A minibinder for a bacterial FAS1-like dehydratase domain-containing protein

Target sequence: MSKNTEVFEHFVQTERQRGFSRDFLATWEQCEFWDSVEVGQMRKNPRTFVVQEEDVLAYNKSLGETHPLFVDPEYARRHAPHGTIVVHPVFITTIAFWFAQPGDTGSWIRTPGARNPFQHIEIIEPIRVGDRLTQTQETSDRFWRRDKAYITTHSILTDQNGRKKVEFSGTLILPPTANDVRRFATA

Starting binder sequence: MIRMVVRRIGNRLIIDLEADDEESERILLAIFAGLPSKKGIPDLSDYVEVSTSDDGVVISPKPK

All structures, and all verdicts on whether binding rose, fell or held, were computed rather than measured.

The starting design served as the reference for the first mutant, Ile14Leu with Leu28Ile. In the binder's second strand, Ile14 lay against the target's Glu122; in its helix, Leu28 lay against the target's Asn116. The result was a large predicted loss. Leu14 only grazed the target, while Ile28 still reached Asn116. Both changes merely moved a branch point, so side-chain shape may have mattered at one site or both.

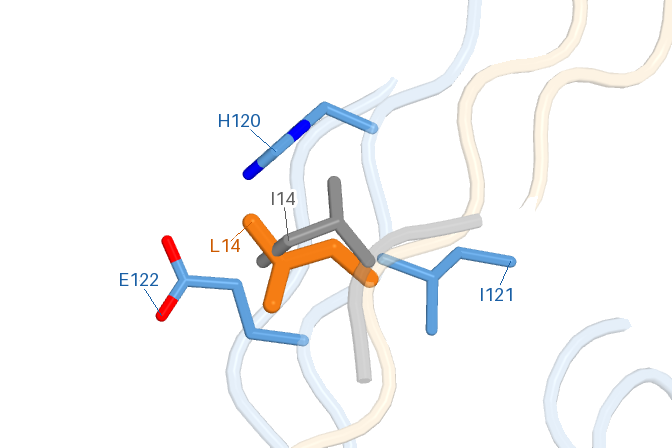
Ile14Leu near target His120, Ile121 and Glu122, with the old side chain gray, the new one orange and target residues blue. Each close-up shows one of several predicted models, with close polar atoms joined by dashes; the description keeps to bonds found in a majority of the models.

Next came Glu23Leu and Ile41Met. Helix residue Glu23 had no lasting partner, and loop residue Ile41 touched the target's Tyr59. This mutant underperformed in silico. Leu23 reached target Val7 and Phe11, and Met41 added target Phe91 and Thr94. These extra hydrophobic contacts did not explain the decline.

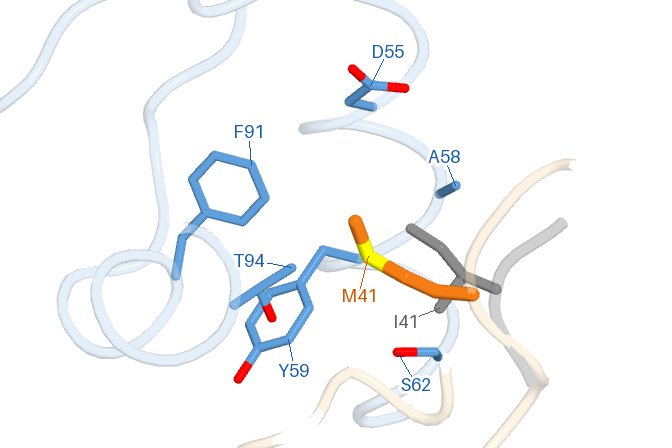
Ile41Met among target Asp55, Ala58, Tyr59, Ser62, Phe91 and Thr94.

Ile14Ser and Leu17Phe both fell in the second strand, where Ile14 touched target Glu122 and Leu17 met target Gln119 through side chain and backbone. Predicted binding held level. Ser14 made little contact, while Phe17 kept the backbone hydrogen bond and added target Val90. Unless the changes offset each other, position 14 needed little bulk, which turned suspicion for the earlier loss toward position 28.

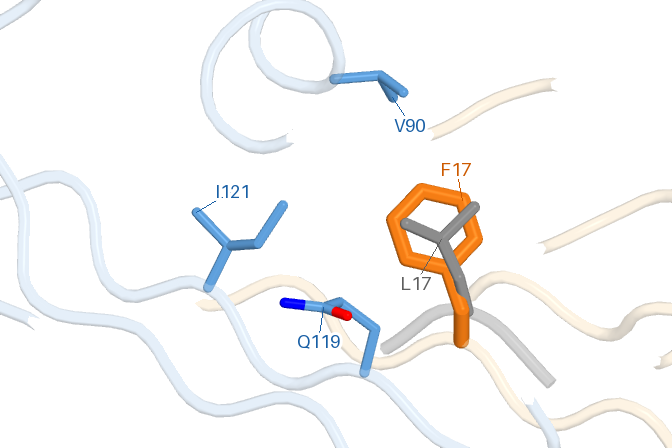
Leu17Phe with target Val90, Gln119 and Ile121.

Arg12Lys was paired with Pro36Val. Strand residue Arg12 formed salt bridges with target Glu122 and Glu167, and Pro36, in the loop after the helix, touched target Asp55. The calculation found little difference. Lys12 kept the Glu122 bridge and Val36 met target Phe24. Losing the Glu167 bridge may have been balanced by escaping the like charge of target Lys164.

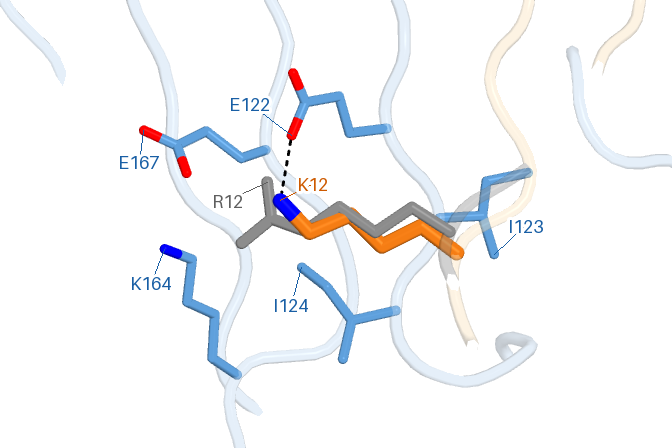
Arg12Lys with target Glu122, Ile123, Ile124, Lys164 and Glu167.

The following mutant carried Leu13Lys and Gly34Leu. Strand residue Leu13 rested on target Ile123 and hydrogen-bonded to its backbone; loop residue Gly34 only brushed target Phe20 and Thr94. It drew even with the reference in the prediction. Lys13 preserved both interactions, plausibly because its long hydrocarbon stem could stand in for leucine. Leu34 reached target Phe8, Phe11 and Ser21 without evident benefit.

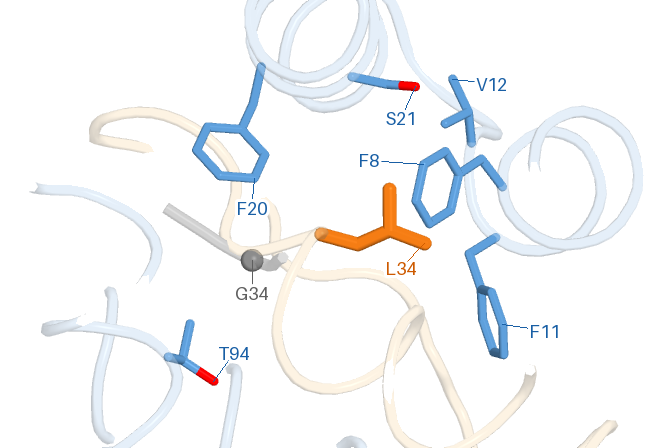
Gly34Leu among target Phe8, Phe11, Val12, Phe20, Ser21 and Thr94.

Then came Ile15Val and Ile41Asn. Strand residue Ile15 touched target Pro89 and paired with the backbone of target Ile121, while Ile41 leaned on target Tyr59. Binding was predicted to stay about the same. Val15 kept only the backbone bond, and Asn41 had no steady partner, suggesting that the lost hydrophobic contacts were dispensable.

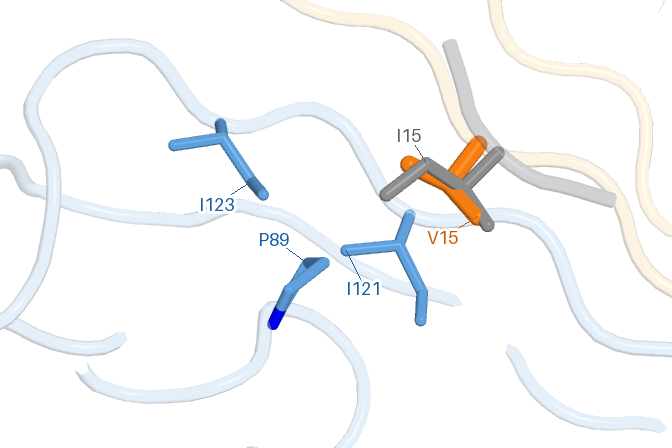
Ile15Val with target Pro89, Ile121 and Ile123.

Leu13Gln and Glu22Asn replaced the strand residue on target Ile123 and a helix residue that formed a salt bridge with target Arg115. The pair was disfavored by the calculation. Gln13 kept leucine's contacts, but Asn22 offered Arg115 only a hydrogen bond. Giving up the charge pair was a plausible cause, though the changes were not tested separately.

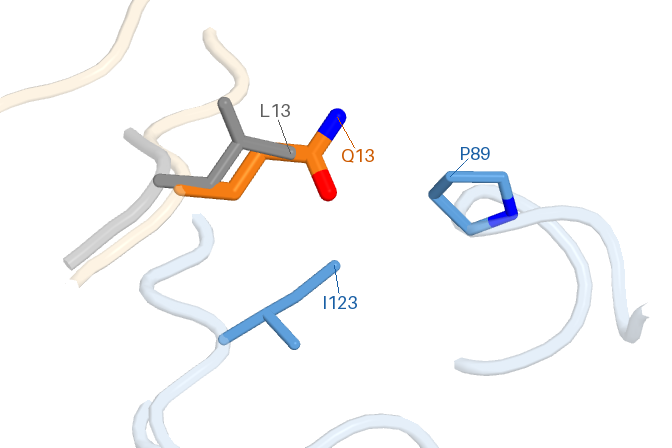
Leu13Gln with target Pro89 and Ile123.

Glu23Trp and Gly34Thr altered a helix residue and a loop residue that had little contact with the target. The prediction showed neither gain nor loss. Trp23 found target Val7, and Thr34 merely skimmed the surface. Both sites apparently had room for larger side chains but little to offer them.

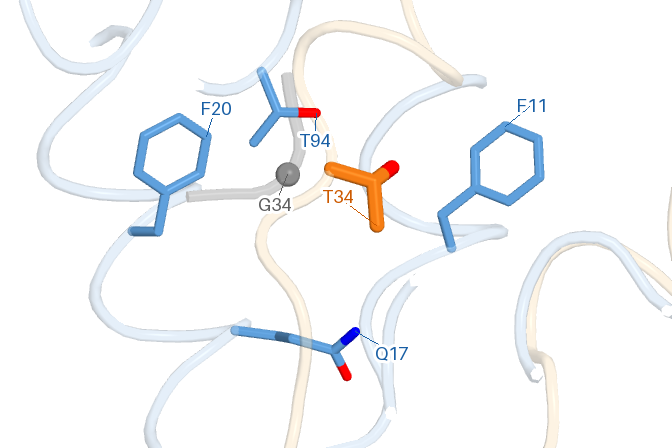
Gly34Thr near target Phe11, Gln17, Phe20 and Thr94.

With Leu17Glu and Pro36Met, the original residues were in contact with target Gln119 and Asp55, respectively. This mutant came out behind in the prediction. Glu17 kept its backbone bond but lost side-chain contact with Gln119. Met36 met target Phe24, as the tolerated valine had. Since phenylalanine was accepted at 17, placing a charge in a site suited to hydrophobic groups seemed the likelier problem.

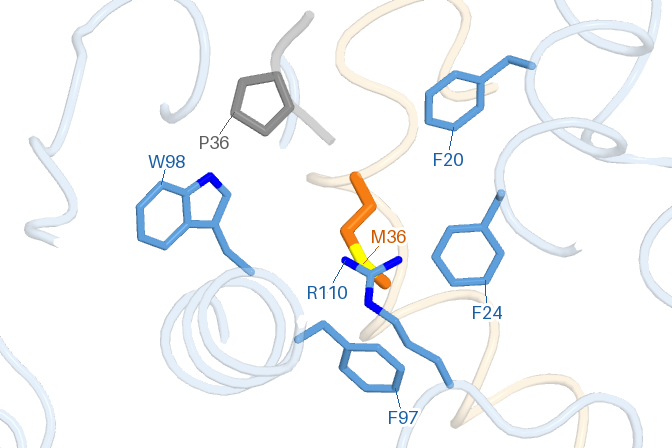
Pro36Met, with the old binder laid onto the new pose, near target Phe20, Phe24, Phe97, Trp98 and Arg110.

Ala19Tyr was combined with Leu28His. Ala19, in the second strand, made a backbone hydrogen bond with target Pro117, and Leu28 touched target Asn116. The pair was predicted to weaken binding severely. No reliable bound arrangement emerged, so new contacts could not be read. Tyrosine may have been too bulky, but both replacements of Leu28 had now accompanied large losses, hinting at a need for leucine's particular shape.

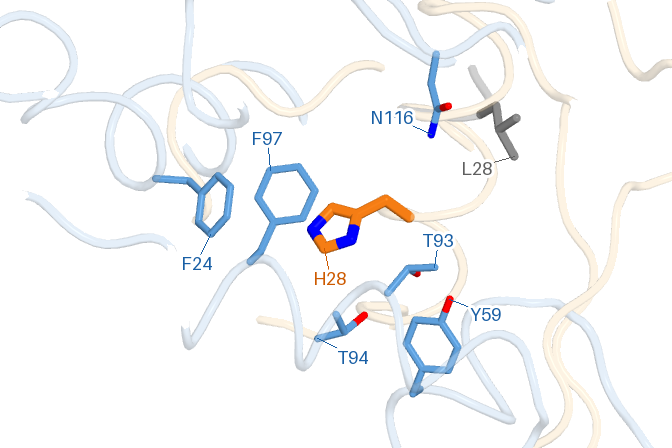
Leu28His, laid onto the earlier design's pose, with target Phe24, Tyr59, Thr93, Thr94, Phe97 and Asn116.

Ile15Val returned alongside Leu29Gln. Ile15 touched target Pro89 and paired with target Ile121; helix residue Leu29 lay against target Phe97, Ala114 and Asn116. This brought a predicted gain, and the mutant became the reference, with both changes carried forward. Val15 behaved as before. Gln29 kept leucine's neighbors, reached target Arg115, and hydrogen-bonded to Asn116 and the backbone of target Ile109. An amide satisfying these polar groups was a plausible explanation, although it was never tried alone.

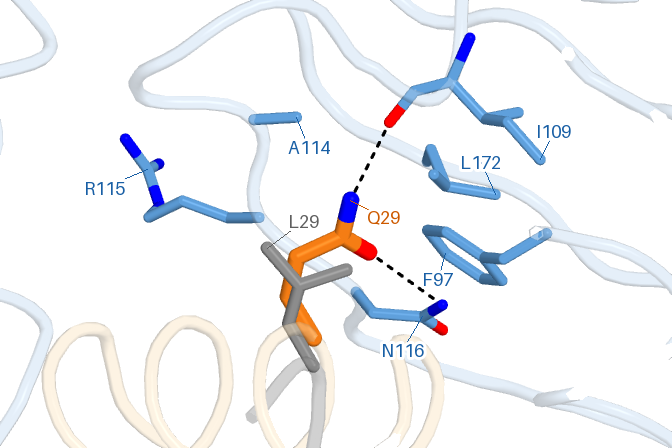
Leu29Gln among target Phe97, Ile109, Ala114, Arg115, Asn116 and Leu172.

Glu18Phe and Ile59Leu followed. In the second strand, Glu18 touched target Phe118; in the fourth, Ile59 grazed target Phe70, Val86 and Pro89. The mutant matched the reference in silico. Phe18 stayed against Phe118, and Leu59 settled onto Phe70 and Pro89. Added hydrophobic contact at these sites seemed to count for little.

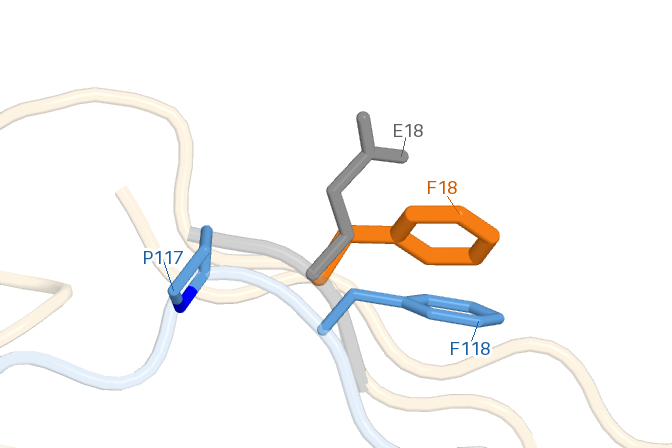
Glu18Phe with target Pro117 and Phe118.

Glu22Asp and Val57Ile changed the helix residue bridging to target Arg115 and a fourth-strand residue resting on target Ala80 and Val86. Computed binding was essentially unchanged. The binder shifted, Ile57 only brushed target His88, and binder Glu25 lost its own bridge to Arg115. Asp22 kept its salt bridge, however, consistent with charge mattering more than length at 22.

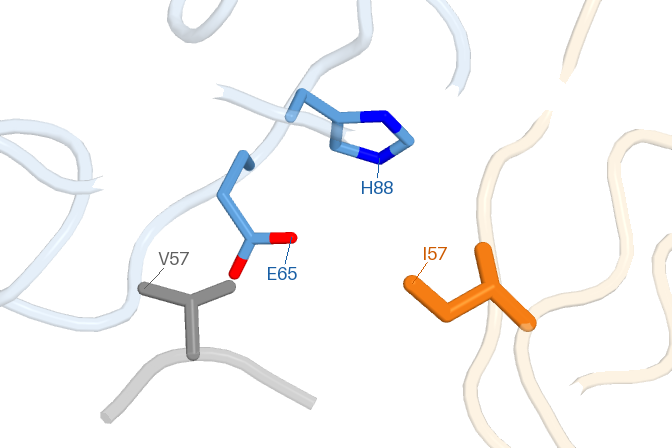
Val57Ile, with the old binder laid onto the new pose, near target Glu65 and His88.

Another mutant joined Asp16His to Glu25Ile. Strand residue Asp16 touched target Phe118 and hydrogen-bonded to target His120. Helix residue Glu25 lay along target Arg115, Asn116 and Pro117, with a salt bridge to the arginine. The calculation strongly disfavored the pair. His16 kept its contacts, whereas Ile25 lost the bridge, and binder Glu22 and Gln29 no longer nestled against Arg115. That loosening may have contributed, but the Glu25 bridge had already vanished once without penalty, and removing Asp16 could also have mattered.

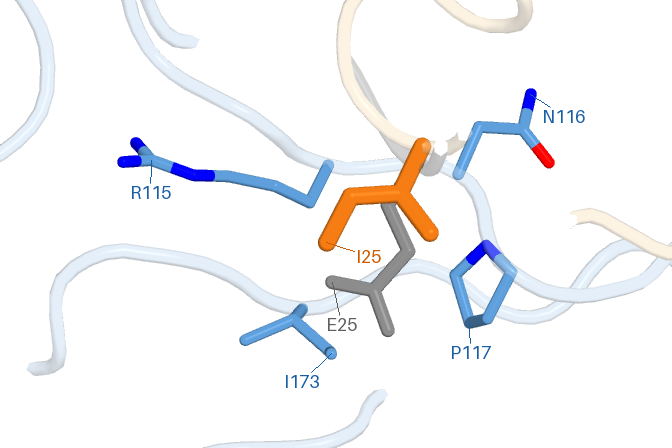
Glu25Ile with target Arg115, Asn116, Pro117 and Ile173.

Phe32Val came with Lys38Asn. Helix residue Phe32 contacted target Val90, Thr93, Phe97, Asn116 and Gln119, while its backbone hydrogen-bonded to target Thr93 and Thr94. Loop residue Lys38 scarcely reached target Ser62. The mutant came out ahead in the prediction and became the reference, both changes included. Val32 gave up Val90 and Asn116 but kept the rest, and Asn38 formed a backbone hydrogen bond with Ser62. Relief of crowding, a better anchored loop, or both could have been responsible.

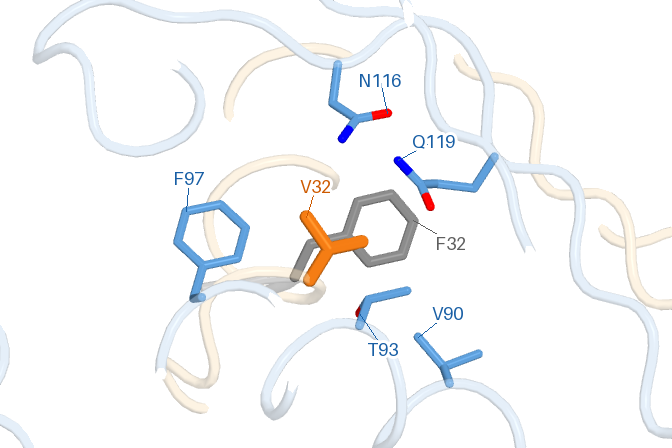
Phe32Val among target Val90, Thr93, Phe97, Asn116 and Gln119.

Glu25Arg and Gly34Glu replaced the glutamate bridging to target Arg115 and a glycine whose backbone now hydrogen-bonded to target Thr94. They were predicted to weaken binding. The binder shifted, Arg25 put a positive charge beside Arg115, and Glu34 traded the Thr94 bond for contact with target Phe20. Repulsion or the lost hydrogen bond could each have played a part.

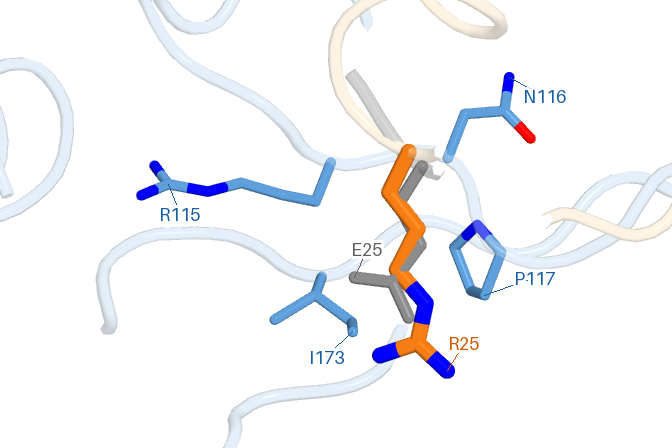
Glu25Arg with target Arg115, Asn116, Pro117 and Ile173.

The best design overall carried Ile15Val, Leu29Gln, Phe32Val and Lys38Asn. It outperformed the starting design in silico, and its interface was modelled with confidence.

Final binder sequence: MIRMVVRRIGNRLIVDLEADDEESERILQAIVAGLPSNKGIPDLSDYVEVSTSDDGVVISPKPK

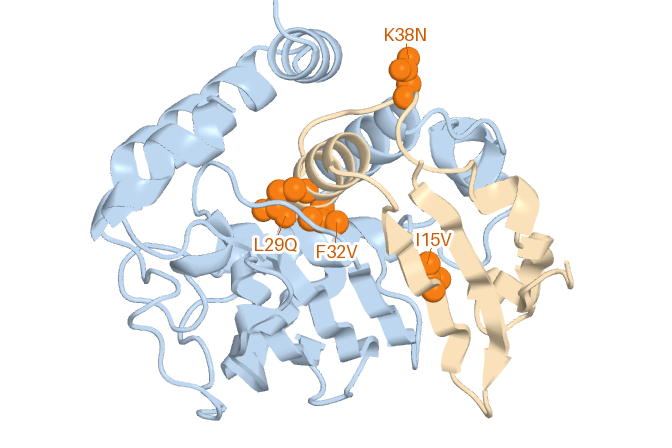
The final complex, with the target pale blue, the binder pale orange and side chains differing from the start as orange spheres.

Because changes came in pairs, the lessons for single positions remained inferences. The predictions favored a binder whose strand paired, through the backbones of residues 13, 15, 17 and 19, with target Ile123, Ile121, Gln119 and Pro117. That strand accepted a positive residue at 12 near target Glu122, valine at 15 and a hydrophobic residue at 17, with Asp16 and Ala19 safest left alone. In the helix, the predictions favored acidic residues at 22 and 25 facing target Arg115, leucine at 28, a hydrogen-bonding glutamine at 29 near target Ile109 and Asn116, and a compact valine at 32 against target Thr93 and Phe97. The best loop had Gly34 and Asn38 making backbone bonds to target Thr94 and Ser62.

The designs disfavored by the calculation included those that put glutamate at 17, removed the negative charge at 22 or 25, or replaced Leu28. Extra hydrophobic contact at binder positions 18, 23, 34, 41 and 59 brought no predicted gain.